# Nanobody edits at the surface of Hcp

The nanobody covered a patch on Hcp, a secreted protein of the type VI secretion system from Morganellaceae, made up of a helical face, neighboring strands and loops. Structures and changes in binding were all computed, and none was measured.

Target sequence: MQYTTYMEILGAEQGLLSKNCSGNDAHKDKIQLHSLELSKGIDGLNDIEKIIFEKNVDGASPLLLNAIDKNEHLELTVFQCIDDKITHEFKFDNALIEKINTIFSYENKKSPYEKIQIKLKG

Starting nanobody: QWQLVESGGGLVQAGGSLRLSCTASGFTIIGYILGWYRQTAGNEREWVAFIYVGGYTVYADSVKGRFTISRDNAKNTVYLQMNSLKPEDTAVYYCAAFFEELGGFSWGQGTPVTVSS

In silico complex, binder last:
Amino acid sequence: MQYTTYMEILGAEQGLLSKNCSGNDAHKDKIQLHSLELSKGIDGLNDIEKIIFEKNVDGASPLLLNAIDKNEHLELTVFQCIDDKITHEFKFDNALIEKINTIFSYENKKSPYEKIQIKLKG
Amino acid sequence: QWQLVESGGGLVQAGGSLRLSCTASGFTIIGYILGWYRQTAGNEREWVAFIYVGGYTVYADSVKGRFTISRDNAKNTVYLQMNSLKPEDTAVYYCAAFFEELGGFSWGQGTPVTVSS
């Protein structure tokens, strides 16, 4: 069984940021994530307050840089897949980028990664 | 004190070329995403090109194939080579560096470019 996680990113100003990012025709307008962390608040409501994910630098990257610069609100949809079939879907509205870090790795000569930190209004 | 200083702007005829330079002081450019934005009167700044750590480059659709971003780490300078210029490229061009620790850009003061028909 192959587990993959994808994210679709829609910007309030720029529209679909994740266009043609996956390289997988079944999920072409999504970004395959290398990691995903969801953090809940401590106030007893259990709403997700922070999302951190890692992805390759790709066609979405300059749009995300522009989004943090302009404080553009994003809608994020996370898709959890088994053998390319979507099993779970989570949507997060009113997301703002708090931080973008570039991760440069020489191992296996892969493209640079970036880590994106998102704040939600919870 | 961190500073970005642009140069190389000016008046050029359509079809011509210019090379913009941006020299950083107070930090080394090696560890940063560097880029160019441009702004026309009455409009927000729009991104033009970025160069990532390790040399990966991205361009706005309106400039692909005509503009090239590059850098010279030894001179602490980033460049924008602008070829086949059009009147719609007329703008003030701003150099930018993305500071990950601040979650934002530092900007130069801008260099004006005018492309006459």

Numbering runs sequentially along each chain, with no antibody scheme. The target's helical face presented P62, L65, N66, I68 and D69, a strand supplied I100, N101 and T102, and loops added V57, F104, S111 and P112. Each trial was compared with the baseline, the best design up to that point.

## Trial 1: Y52K

Binder Y52, in CDR2, rested against target V57. The predicted effect of lysine here was strongly negative. No reliable binding pose emerged, possibly because a charged, flexible chain covers valine poorly compared with an aromatic ring.

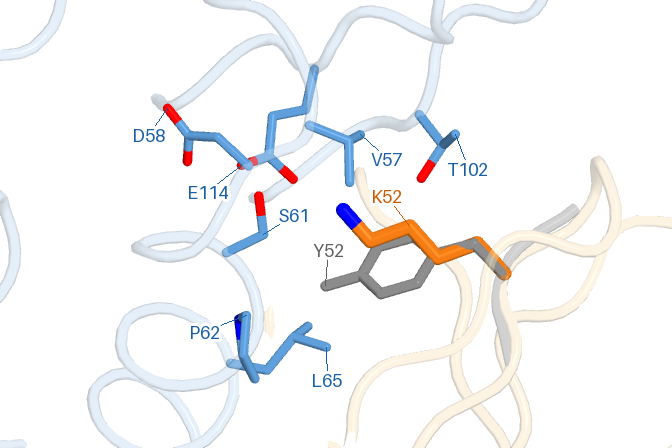
Y52K is overlaid on the earlier pose near target V57, P62 and L65, with the old side chain gray, the new one orange and target residues blue. The close-ups each come from a single predicted structure, whose polar contacts are dashed; a bond that most other predictions lack is treated as absent in the text.

## Trial 2: E100I

In CDR3, binder E100 hydrogen-bonded to target N101 and T102, including the T102 backbone. Isoleucine was predicted to diminish binding. The variant could not be placed with confidence, plausibly because a hydrocarbon side chain cannot make those bonds.

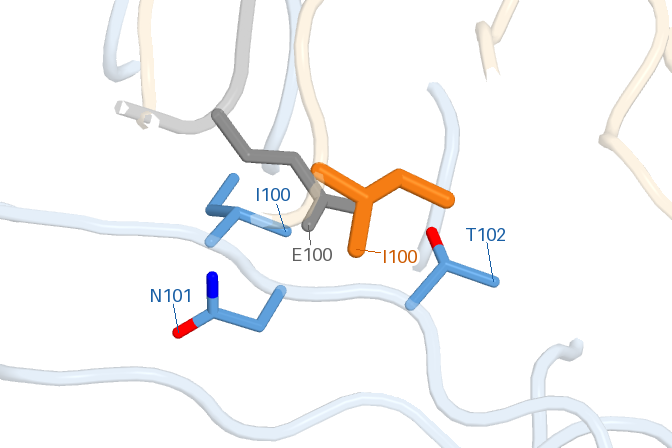
E100I is superimposed on the earlier pose beside target I100, N101 and T102.

## Trial 3: G103Y

Binder G103, in CDR3, only grazed target I68 and E98. The tyrosine variant came out far behind in the prediction. Its pose was uncertain; the ring may have lacked room, or the loop may have needed glycine's backbone freedom.

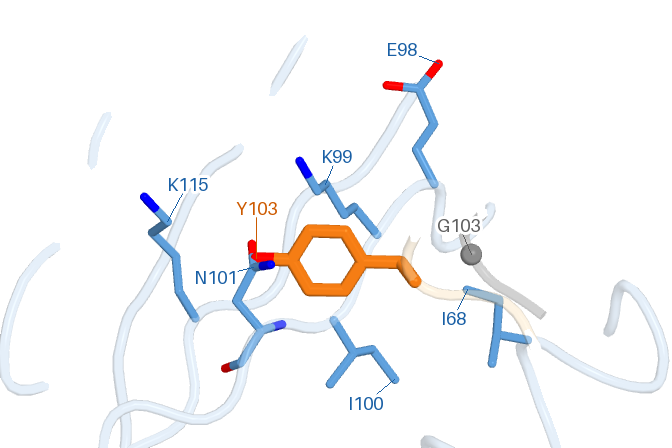
G103Y is laid onto the earlier pose near target I68, E98 and I100.

## Trial 4: V58F

Binder V58, in CDR2, sat against target P62. Phenylalanine was predicted to diminish binding sharply. No convincing complex formed in the model, suggesting that the ring was too bulky for the space beside the proline.

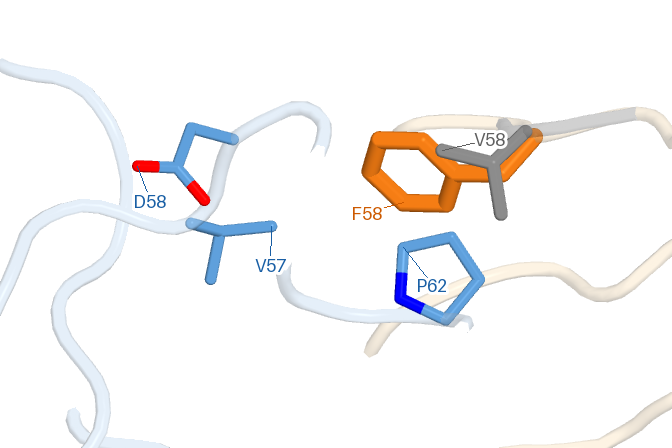
V58F is overlaid on the earlier pose with target V57, D58 and P62.

## Trial 5: V53K

Binder V53, in CDR2, lightly brushed target F104 and P112. Lysine had a strongly negative predicted effect. The pose was unresolved, perhaps reflecting the cost of bringing a charge near these nonpolar loop residues.

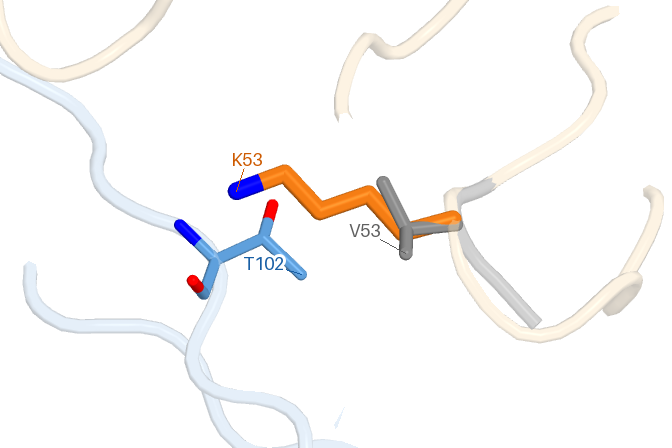
V53K is superimposed on the earlier pose beside target T102.

## Trial 6: F50Y

The ring of binder F50, in CDR2, lay against target P62 and L65. With tyrosine, the design fell far behind in the prediction and had no dependable pose. The only addition was a hydroxyl, which may have been crowded or buried without a hydrogen-bond partner. The starting design remained the baseline.

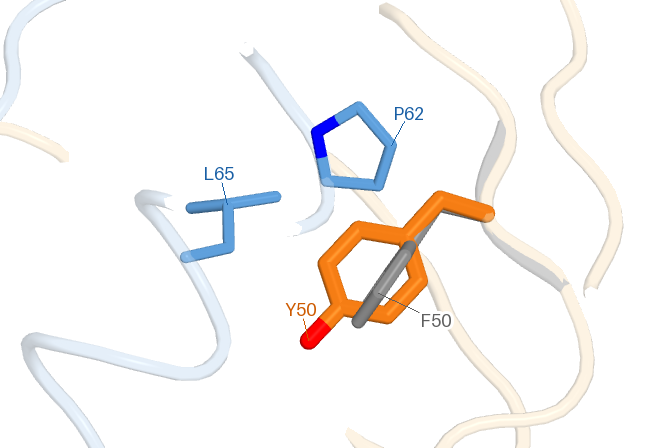
F50Y is laid onto the earlier pose next to target P62 and L65.

## Trial 7: V58I

Binder V58, in contact with target P62, became isoleucine. This edit was predicted to boost binding and was carried forward. I58 kept P62 and also reached target V57, so one extra carbon probably filled a space that could not hold phenylalanine.

Elsewhere, binder Y37 gained packing with target N66, binder Y56 met target S111, and binder F105 gained a backbone hydrogen bond to target D69. Binder I33 and W47 lost their contacts with target L65 and L63, respectively, and the salt bridge from binder E44 to target K70 disappeared.

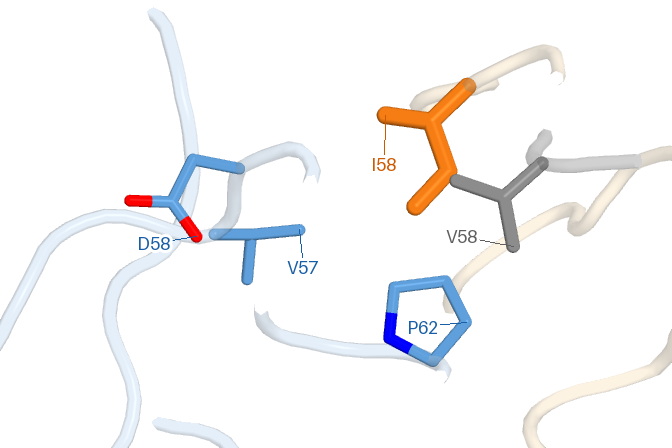
V58I is shown with target V57, D58 and P62.

## Trial 8: V53Y

In the new baseline, binder V53 leaned on target F104. Tyrosine came out about level in the prediction and was not kept. It too contacted F104, and its extra bulk apparently added little.

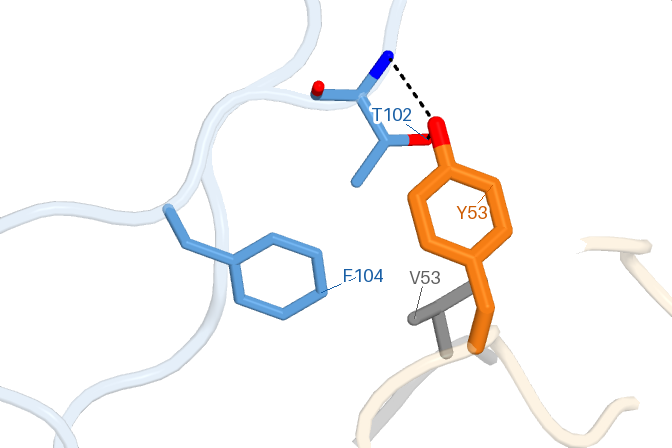
V53Y appears beside target T102 and F104.

## Trial 9: Y56F

Binder Y56, in CDR2, covered target V57, S111 and P112. The predicted effect of phenylalanine was neutral, so tyrosine stayed. All three contacts persisted, suggesting that the ring mattered more than the hydroxyl.

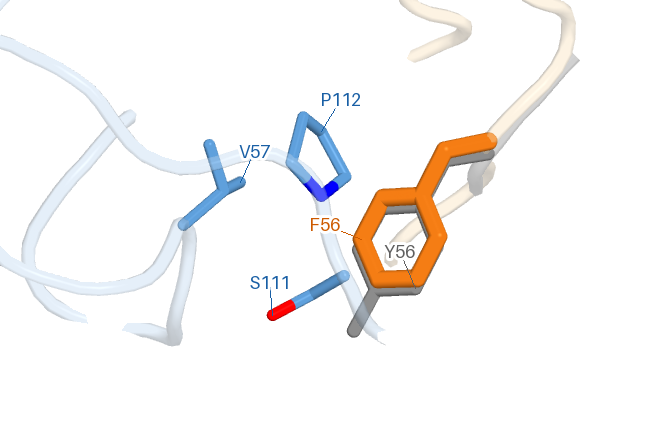
Y56F is shown among target V57, S111 and P112.

## Trial 10: Y56N

Asparagine replaced the binder Y56 ring that spanned target V57, S111 and P112. Predicted binding diminished greatly. No trustworthy pose remained, probably because a short, polar amide could not substitute for a broad packing surface.

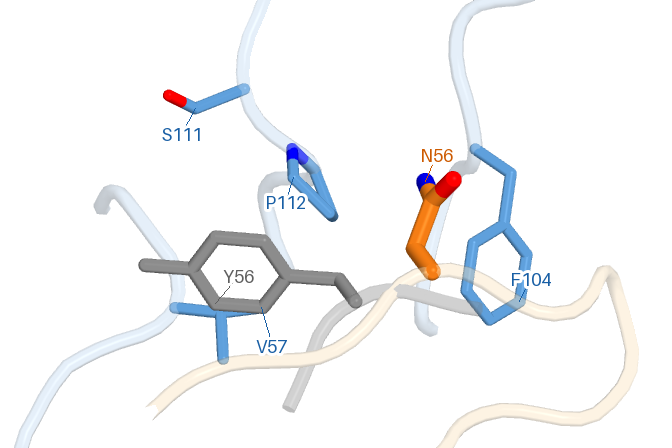
Y56N appears with target V57, F104, S111 and P112.

## Trial 11: Y56A

Binder Y56, against those same three residues, was cut back to alanine. The predicted effect was negative. A56 only skimmed target P112, although binder I33 regained target L65. Lost ring packing was the likely cost, and alanine may have fared better than asparagine because it brought no polar group to bury.

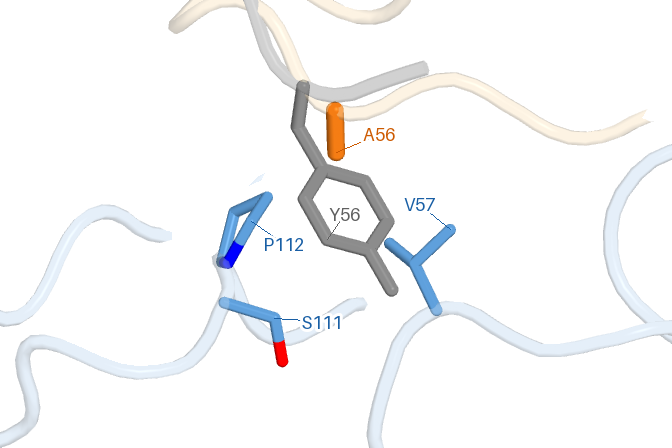
Y56A is shown beside target V57, S111 and P112.

## Trial 12: E100H

Binder E100 lay against target N101 and hydrogen-bonded to T102 and its backbone. Histidine came out far behind in the prediction. The pose shifted, leaving H100 with only a faint contact to target D69. Binder Y37 lost its hydrogen bond and packing with target N66, which binder F105 now touched, and binder W47 moved from target P62 to G59. Together with the isoleucine result, this suggested that glutamate's hydrogen bonds anchored CDR3 to the strand.

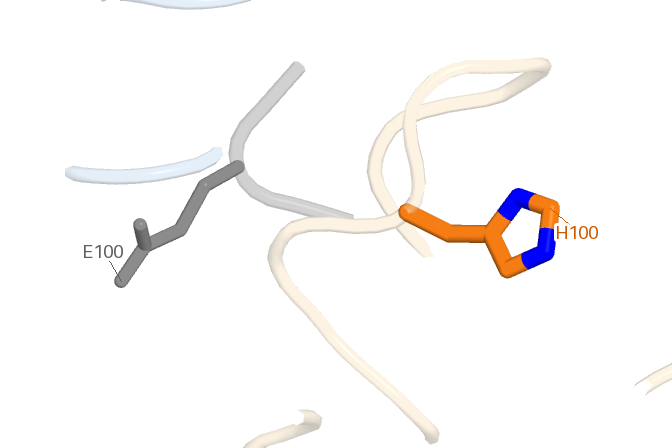
E100H is shown with the old binder laid onto the new pose.

## Trial 13: V53L

Binder V53, resting on target F104, became leucine. Predicted binding was essentially unchanged, and valine stayed. L53 made only glancing contact with F104, while binder E44 recovered its salt bridge to target K70; the two changes may have offset each other.

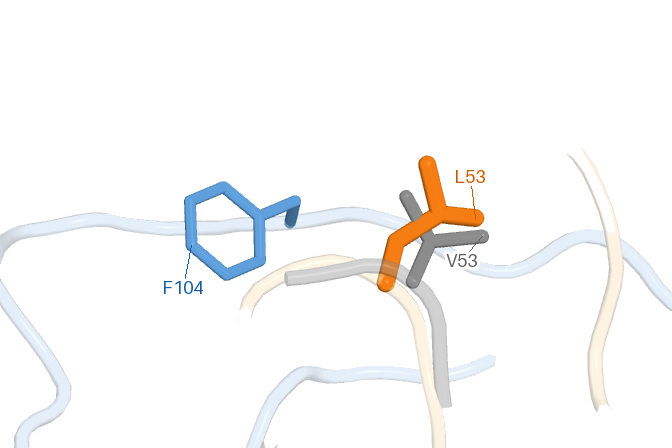
V53L appears next to target F104.

## Trial 14: V53I

Isoleucine took the place of binder V53 against target F104. The prediction was roughly a tie, leaving the baseline as it was. I53 kept the F104 contact. This position seemed to accept uncharged, largely hydrophobic side chains without rewarding size.

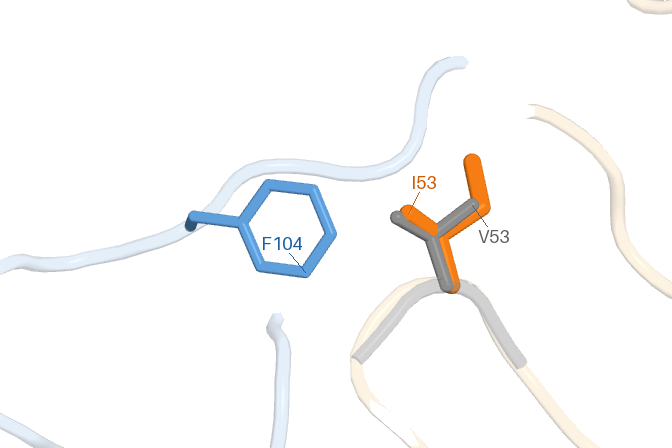
V53I is shown with target F104.

## Trial 15: G104K

Binder G104, in CDR3, scarcely reached target D69. Lysine came out ahead in the prediction and joined the baseline. K104 packed against D69 and hydrogen-bonded to its backbone, which likely explained the gain. Opposite charges may have helped, although no salt bridge between them was modelled.

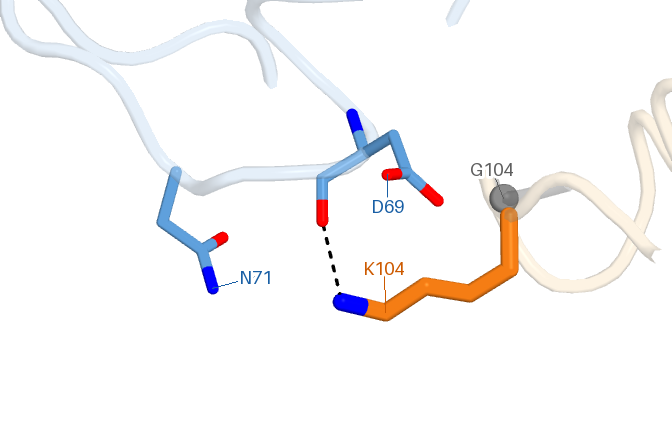
G104K appears beside target D69 and N71.

## Trial 16: F99N

Binder F99, in CDR3, had no consistent contact with the target. Asparagine had a neutral predicted effect and was not adopted. N99 likewise found no lasting partner, probably explaining the tolerance. Binder E101 gained a salt bridge to target K99 without evident benefit.

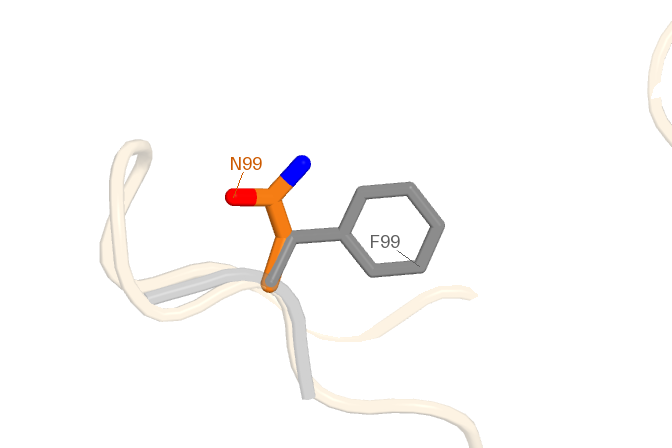
The binder's F99N edit is shown close up.

## Trial 17: F105E

Binder F105, in CDR3, pressed against target L65 and D69 and made a backbone hydrogen bond to D69. Glutamate was predicted to diminish binding severely. No credible pose was found, plausibly because the edit uncovered the leucine and put a negative charge near the aspartate.

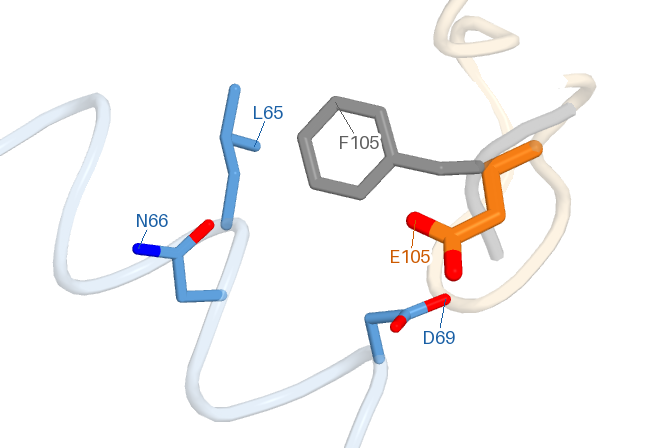
F105E is overlaid on the earlier pose with target L65, N66 and D69.

## The design with V58I and G104K

The best design overall carried V58I and G104K. It came out far ahead of the start in the prediction, with a confidently modelled interface.

Final sequence: QWQLVESGGGLVQAGGSLRLSCTASGFTIIGYILGWYRQTAGNEREWVAFIYVGGYTIYADSVKGRFTISRDNAKNTVYLQMNSLKPEDTAVYYCAAFFEELGKFSWGQGTPVTVSS

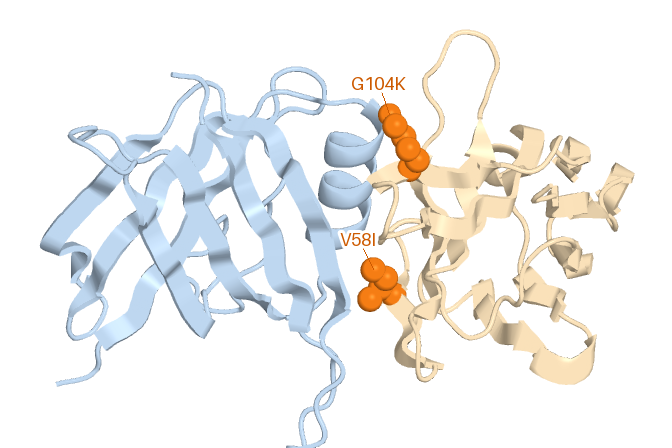
The whole final complex shows the target in pale blue and the binder in pale orange, with the V58I and G104K side chains as orange spheres.

## What this target wants from a binder

The predictions favored closely fitted hydrophobic packing over target V57, P62, L65 and I68. Binder F50, Y52, I58 and F105 supplied it, along with W47 and F98, which were never varied. Binder position 58 did best with isoleucine, and position 56 with an aromatic ring, either tyrosine or phenylalanine.

Around that core, the predictions favored specific polar contacts: binder E100 bonding to target T102, and binder K104 to the backbone of target D69. Binder Y37 also bonded to target N66, though its contribution was untested. Binder position 53 tolerated several hydrophobic shapes, and position 99 tolerated asparagine.

The predictions argued against lysine at binder positions 52 and 53, glutamate at 105, a hydroxyl on F50, and bulky rings at 58 or 103. They also disfavored giving up the ring at 56 or the glutamate at 100.